# Editing an antibody Fv against a tRNA-uridine aminocarboxypropyltransferase

The target is tRNA-uridine aminocarboxypropyltransferase from a Verrucomicrobiota bacterium.

Target sequence: MRSELCICAAIDECRAATSPRTHVVILMHQRERVRTTNTARLAQLTIPGCEIRVRGLKDAPLSLEGLGGTSRQPLLLFPTEDAVELNESFVRQLTQPVQLIVPDGTWGQAAKVTKREPGLAGVPRVKLPTGSPTQYGLRRSTKPEGLATFEAIARALGILEGGELQKRLEAVFLLMVERTLRSRGGACHTPL

Starting Fv (heavy chain H:, light chain L:, each numbered sequentially): VH: EVKLVESGGGLVQPGGSLTLSCATSGFIFILHLMYWVRQTPEKRLEWVAYIYQDGDEKYYSDAVKGRFTISRDNAKNTLFLQMSRLKSEDTAVYYCARSNWYILDYWGQGTSVTVSS VL: DVVMTQTPLSLPVSLGDQASISCRSSQSVYNSKFGTYLHWYLQKPGQSPKLLIYKVSNRASGVPDRFSGSGSGTDFTLKISRVEAEDLGVYFCSQSFRLGGITFGGGTKLEIK

All structures and binding outcomes here are computed predictions, and none comes from an experiment.

## 1. L:K33R

L:Lys33, in CDR-L1, forms a backbone-to-backbone hydrogen bond with target Leu64. Arginine here is predicted to stabilize the complex, and this variant becomes the running best.

L:Arg33 keeps that bond, packs against target Pro61 and forms a salt bridge with Glu117, while L:Ser32 gains a bond to Ser63. The longer side chain probably spans the two target loops better, outweighing L:Phe34's lost contact with Gly119.

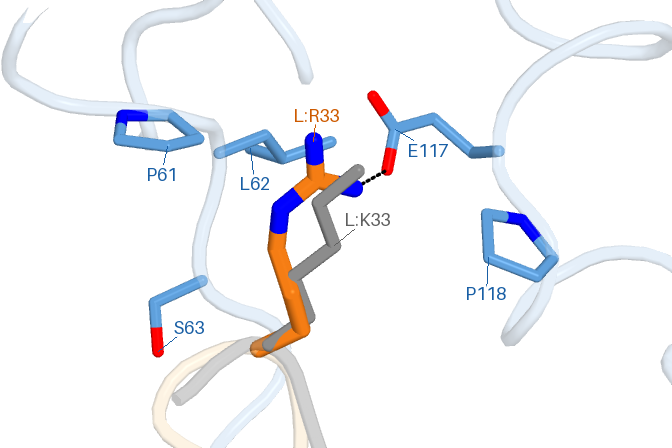
L:K33R near target Pro61 and Glu117, with the old side chain gray, the new one orange and target residues blue. Throughout, dashed lines are the polar contacts of just the one model drawn; only those that persist from model to model count as bonds in the text.

## 2. H:H32F/H:S99A/L:S32P

H:His32 grazes target Gln73, H:Ser99 has no lasting contact, and L:Ser32 bonds to Ser63 through its backbone. Predicted stability stays about level, so the edits are dropped.

The contacts are equally unchanged. Even proline keeps the Ser63 bond, which suggests it does not need the serine side chain.

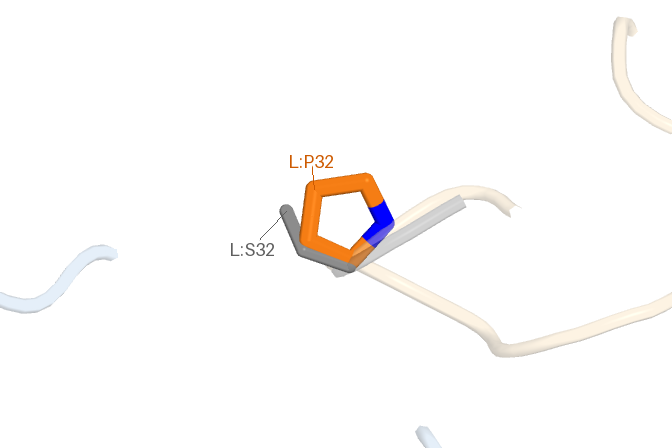
L:S32P, with no target residue near enough to draw.

## 3. H:D54Y

H:Asp54, in CDR-H2, sits close to the like charge of target Asp82. The edit is predicted to destabilize the complex and is not kept.

Tyrosine removes the charge, packs against Asp82 and bonds to its backbone. That looks favorable on paper, so the contacts do not explain the loss.

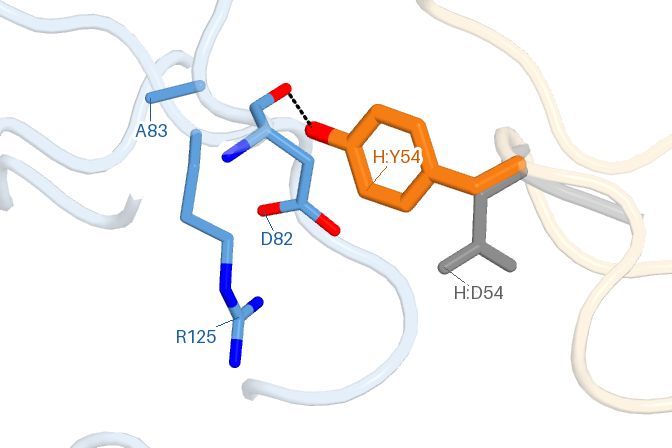
H:D54Y beside target Asp82, Ala83 and Arg125.

## 4. H:Y102W

H:Tyr102, in CDR-H3, rests on target Gly122 and hydrogen-bonds to its backbone. With tryptophan, the prediction is a less stable complex, and tyrosine stays.

The larger ring still covers Gly122 but makes no hydrogen bond in this pose, a possible source of the penalty.

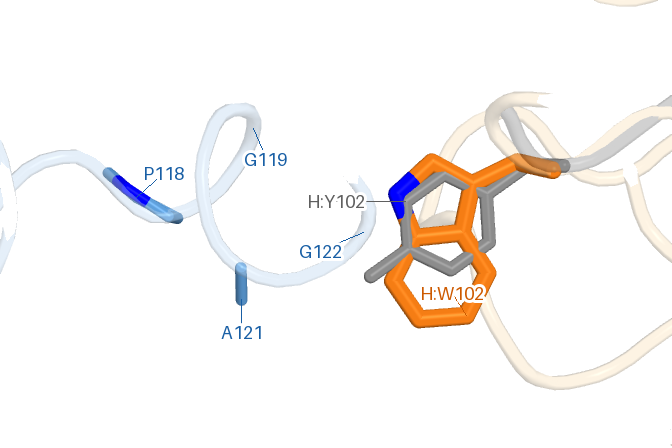
H:Y102W near target Gly119, Ala121 and Gly122.

## 5. H:H32N

H:His32, in CDR-H1, only brushes target Gln73. Asparagine leaves predicted stability essentially unchanged, and the running best stands.

The new residue has no steady target contact. Since phenylalanine was also tolerated in variant 2, this position seems to contribute little.

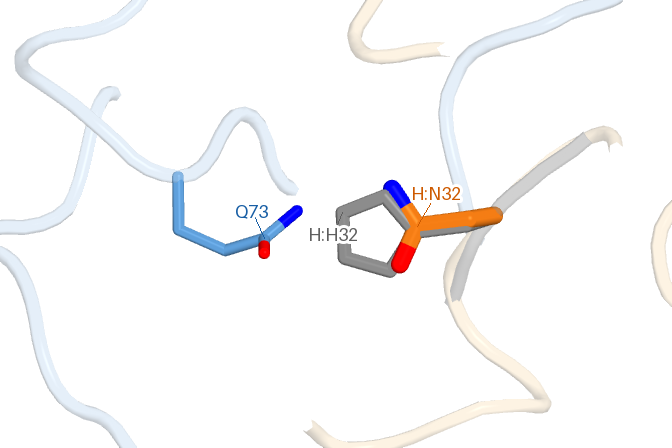
H:H32N beside target Gln73.

## 6. H:L31Y

H:Leu31, in CDR-H1, nestles among target Gln73, Leu75, Phe90 and Pro124. Tyrosine is predicted to destabilize the complex severely and is discarded.

No reliable pose emerges, so new contacts cannot be read. A plausible inference is that this largely hydrophobic pocket fits leucine but cannot take a longer, rigid ring with a polar tip.

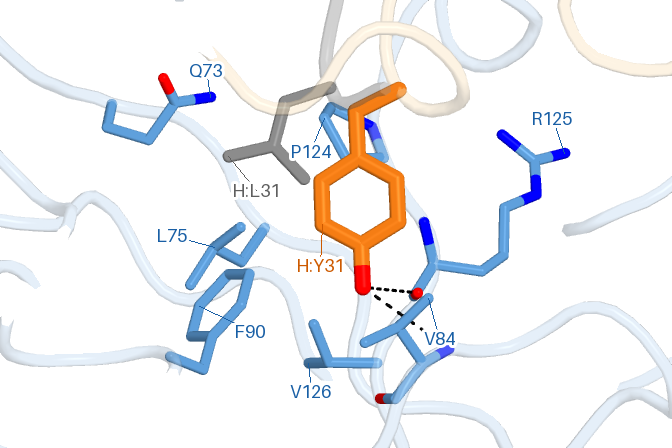
H:L31Y among target Gln73, Leu75, Phe90 and Pro124.

## 7. L:A60S

L:Ala60, in CDR-L2, makes only glancing contact with target Thr70. The modelled complex is about as stable with serine, which is not adopted.

Serine's contact is just as faint, so the added hydroxyl apparently finds no useful partner.

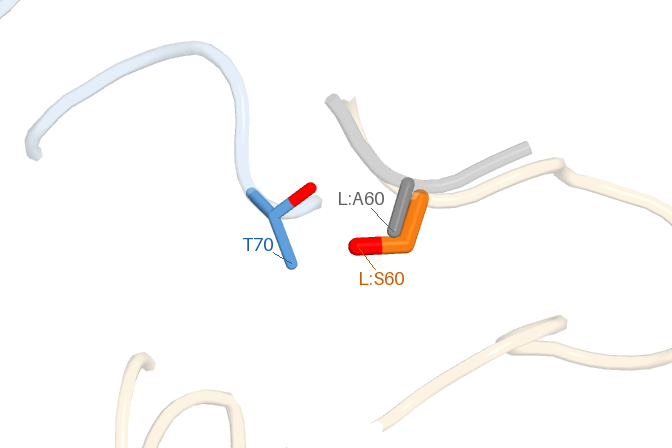
L:A60S next to target Thr70.

## 8. H:Q53H/H:N100I/L:R98K

H:Gln53 in CDR-H2 bonds to the backbone of target Gly122, and H:Asn100 in CDR-H3 to those of Gly69 and Arg72. L:Arg98 has no steady contact. Together the edits are predicted to stabilize the complex, and all join the running best.

H:His53 keeps its bond and adds packing on Gly122 and Pro124. H:Ile100 trades its bonds for packing on Thr70 and Pro74. Next door, H:Trp101 exchanges a bond to Gly119 for bonds to Leu67 and Gln99, while L:Lys55 loses its bond to Leu67. L:Lys98 stays out of contact. Closer packing may explain the gain, but no single edit can be credited.

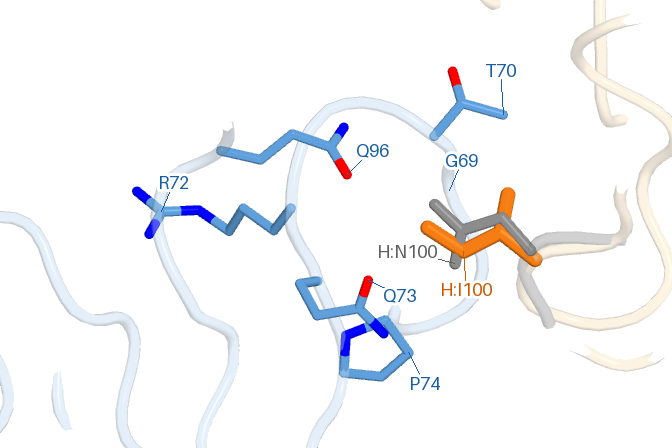
H:N100I near target Gly69, Thr70, Arg72 and Pro74.

## 9. L:F34L

L:Phe34, in CDR-L1, lies against target Leu64, Pro118 and Gly119. Leucine makes no appreciable difference to predicted stability, so phenylalanine remains.

The smaller side chain retains only Leu64, and a few contacts elsewhere lapse. L:Arg33 gains a backbone bond to Glu65 and packing on Glu117, which may compensate.

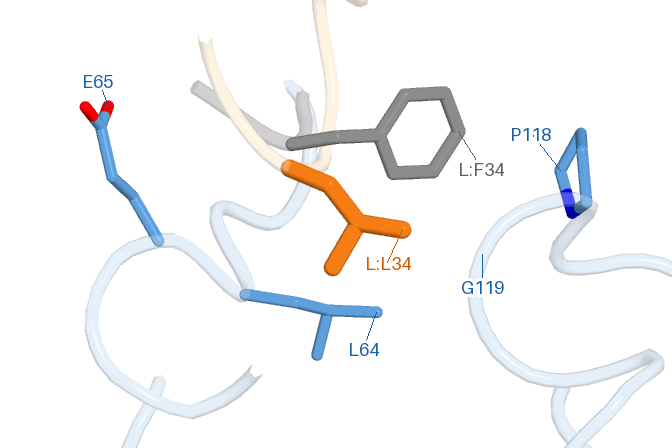
L:F34L near target Leu64, Pro118 and Gly119.

## 10. H:D54Y/H:Y102W/L:A60D

H:Asp54 lies near target Asp82, H:Tyr102 now simply packs on Gly122, and L:Ala60 has no steady contact. The combination is predicted to be roughly neutral and is not carried forward.

H:Tyr54 repeats its earlier contacts, H:Trp102 bonds to the Gly119 backbone while covering Ala121 and Gly122, and L:Asp60 bonds to Thr70. Both heavy-chain edits were unfavorable alone on the earlier background. The new bonds or the changed background could offset that, but this variant cannot separate them.

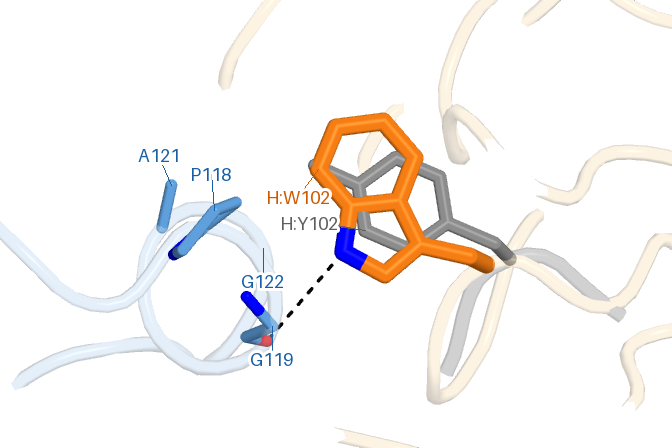
H:Y102W beside target Gly119, Ala121 and Gly122.

## 11. L:Y30K

L:Tyr30, in CDR-L1, hydrogen-bonds to target Glu65. Predicted stability hardly moves with lysine, and the running best is unchanged.

Despite its complementary charge, lysine forms no lasting contact. L:Arg33 picks up a backbone bond to Glu65, and the tyrosine's bond appears dispensable.

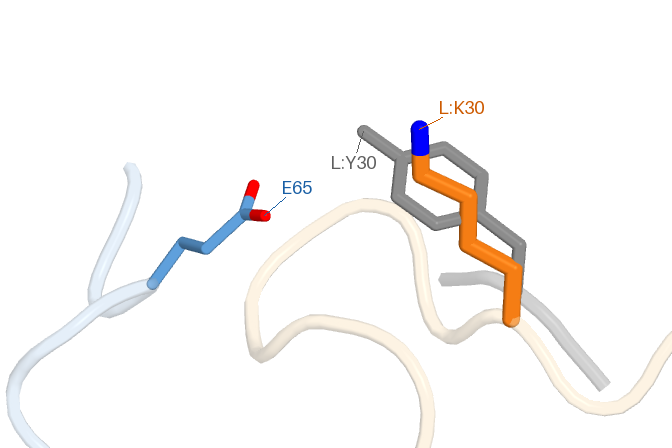
L:Y30K near target Glu65.

## 12. H:I30S/H:H53Q/L:Y37F

H:Ile30 packs against target Val84, H:His53 holds Gly122 and Pro124, and L:Tyr37 skims Gly68. This set is predicted to destabilize the complex and is set aside.

H:Ser30 and L:Phe37 have no steady contacts, and H:Gln53 keeps only the Gly122 backbone bond. Several CDR-H3 contacts also disappear. Lost packing is a likely cause, though the blame cannot be divided among the edits.

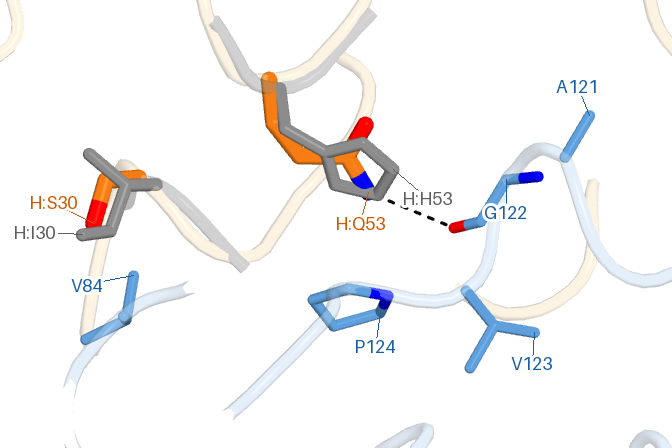
H:H53Q and H:I30S near target Val84, Gly122 and Pro124.

## 13. L:L99P

L:Leu99, in CDR-L3, just reaches target Pro118 and Gly119. The proline variant is computed to be about as stable, and leucine is retained.

Proline makes no steady contact, and L:Arg33 swaps a bond to Leu62 for one to Glu65. The leucine probably had little to lose.

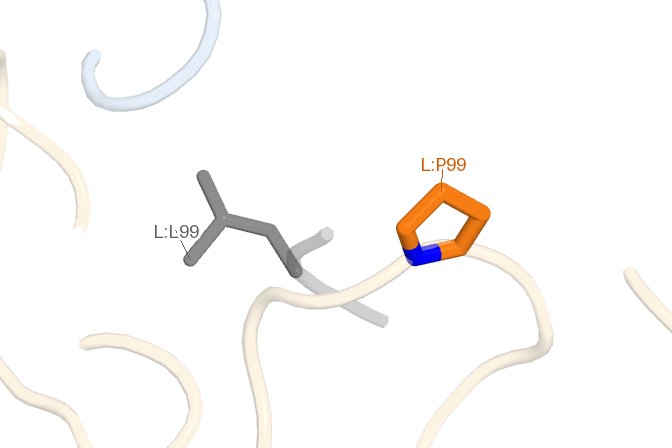
L:L99P with the old binder laid onto the new pose and no target residue close enough to show.

## 14. H:Y52F

H:Tyr52, in CDR-H2, packs against target Ala121. Removing its hydroxyl has no clear effect on predicted stability, so the running best holds.

Phenylalanine makes the same contact, suggesting that the ring does the work.

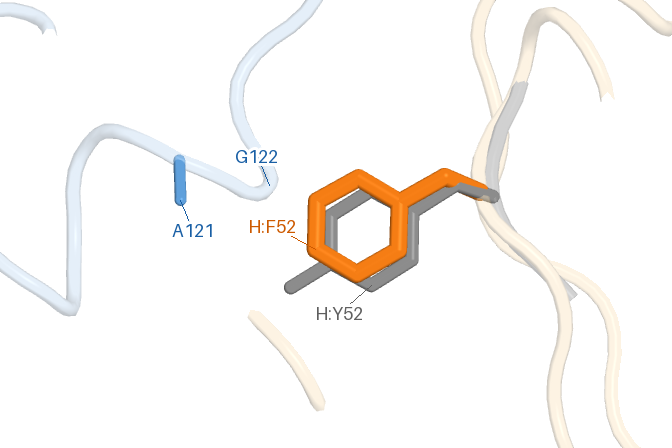
H:Y52F beside target Ala121 and Gly122.

## 15. H:H53D

H:His53 bonds to the target Gly122 backbone and packs on Gly122 and Pro124. Strong destabilization is predicted for aspartate, which is rejected.

H:Asp53 keeps only a faint touch on Pro124, and H:Trp101 loses its Leu67 bond. Histidine and glutamine can both donate a hydrogen bond to a backbone carbonyl. A short, charged carboxylate cannot, which probably makes it a poor match here.

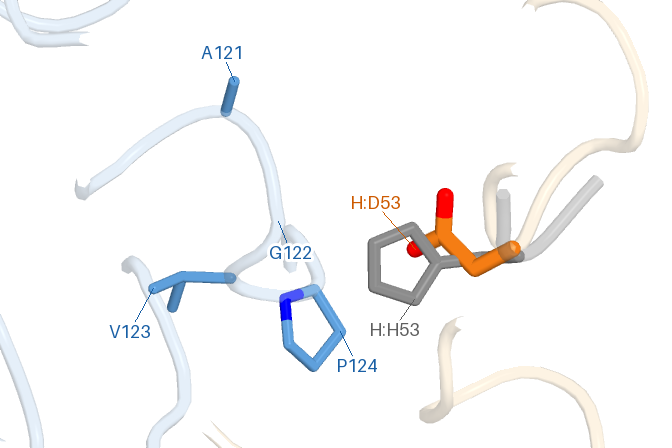
H:H53D near target Gly122, Val123 and Pro124.

## 16. H:H53Q/H:I100H/L:R33K

H:His53 contacts target Gly122 and Pro124, H:Ile100 packs on Thr70 and Pro74, and L:Arg33 engages Pro61, Leu62, Leu64 and Glu117. The variant is predicted to destabilize the complex greatly and goes no further.

H:Gln53 loses its packing. L:Lys33 keeps the Glu117 salt bridge and Leu64 bond and adds a bond to Glu65, but gives up Pro61 and Leu62. H:His100 preserves the packing and even bonds to Gly69 and Arg72, while H:Trp101 reverts to its earlier bonding. Extra hydrogen bonds seem not to make up for the losses, although no edit is isolated.

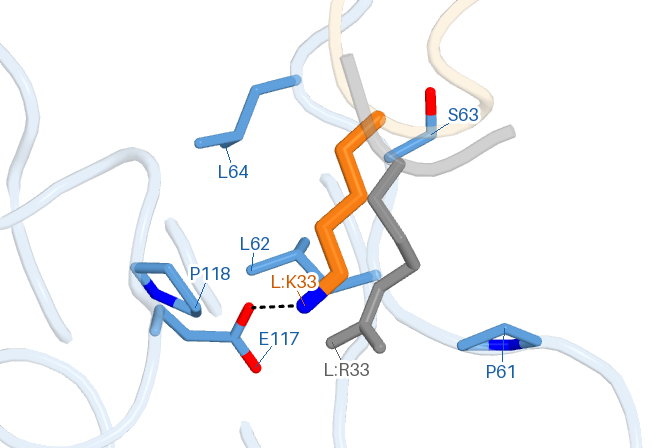
L:R33K near target Pro61, Leu62, Leu64 and Glu117.

## 17. H:Y52R/L:R33Y/L:Y37F

H:Tyr52 rests on target Ala121, L:Arg33 links the Pro61 loop to Glu117, and L:Tyr37 grazes Gly68. The edits lower the predicted stability of the complex and are not kept.

H:Arg52 loses Ala121 and approaches the like charge of target Arg125. L:Tyr33 bonds to the Leu64 and Glu65 backbones and packs on Pro118 and Gly119, but forfeits the salt bridge. L:Phe37 has no steady contact. Either charge change could contribute.

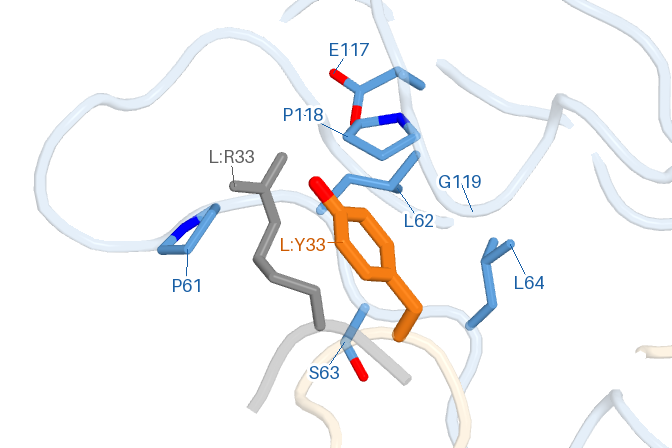
L:R33Y near target Pro61, Glu117, Pro118 and Gly119.

## The overall best design

Variant 8 is the overall best, carrying H:Q53H/H:N100I/L:K33R/L:R98K. Its complex is predicted to be far more stable than the starting one, with a confidently modelled interface.

Final sequence: VH: EVKLVESGGGLVQPGGSLTLSCATSGFIFILHLMYWVRQTPEKRLEWVAYIYHDGDEKYYSDAVKGRFTISRDNAKNTLFLQMSRLKSEDTAVYYCARSIWYILDYWGQGTSVTVSS VL: DVVMTQTPLSLPVSLGDQASISCRSSQSVYNSRFGTYLHWYLQKPGQSPKLLIYKVSNRASGVPDRFSGSGSGTDFTLKISRVEAEDLGVYFCSQSFKLGGITFGGGTKLEIK

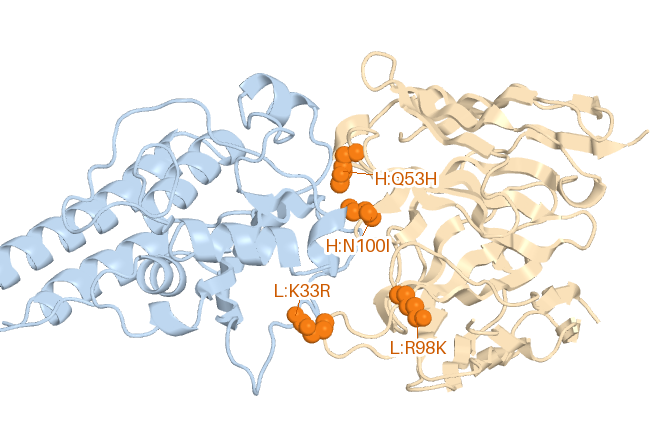
The whole final complex, with the target pale blue, the binder pale orange and side chains that differ from the start as orange spheres.

## What this target wants from a binder

The predictions favor close packing backed by hydrogen bonds to the target's backbone. The clearest preferences are a compact hydrophobic leucine at H:31 for the Leu75/Phe90/Pro124 pocket, a hydrogen-bond donor at H:53 for Gly122, and arginine at L:33 to reach both Pro61 and Glu117.

Less directly, they favor histidine's added packing at H:53, isoleucine at H:100 against Thr70 and Pro74, a hydrophobic H:30 against Val84, and an aromatic H:52 against Ala121. H:Trp101 packs broadly from Leu67 to Val123 and H:Ile28 covers Phe90 and Leu94, but neither was edited, so their importance is inferred from contacts alone.

The predictions argue most strongly against tyrosine at H:31 and aspartate at H:53, and also against H:D54Y or H:Y102W alone. Positive charge facing target Arg125 is suspect. The substitutions tried at H:32, L:30, L:34, L:60 and L:99 bring no predicted gain, so these positions look tolerant.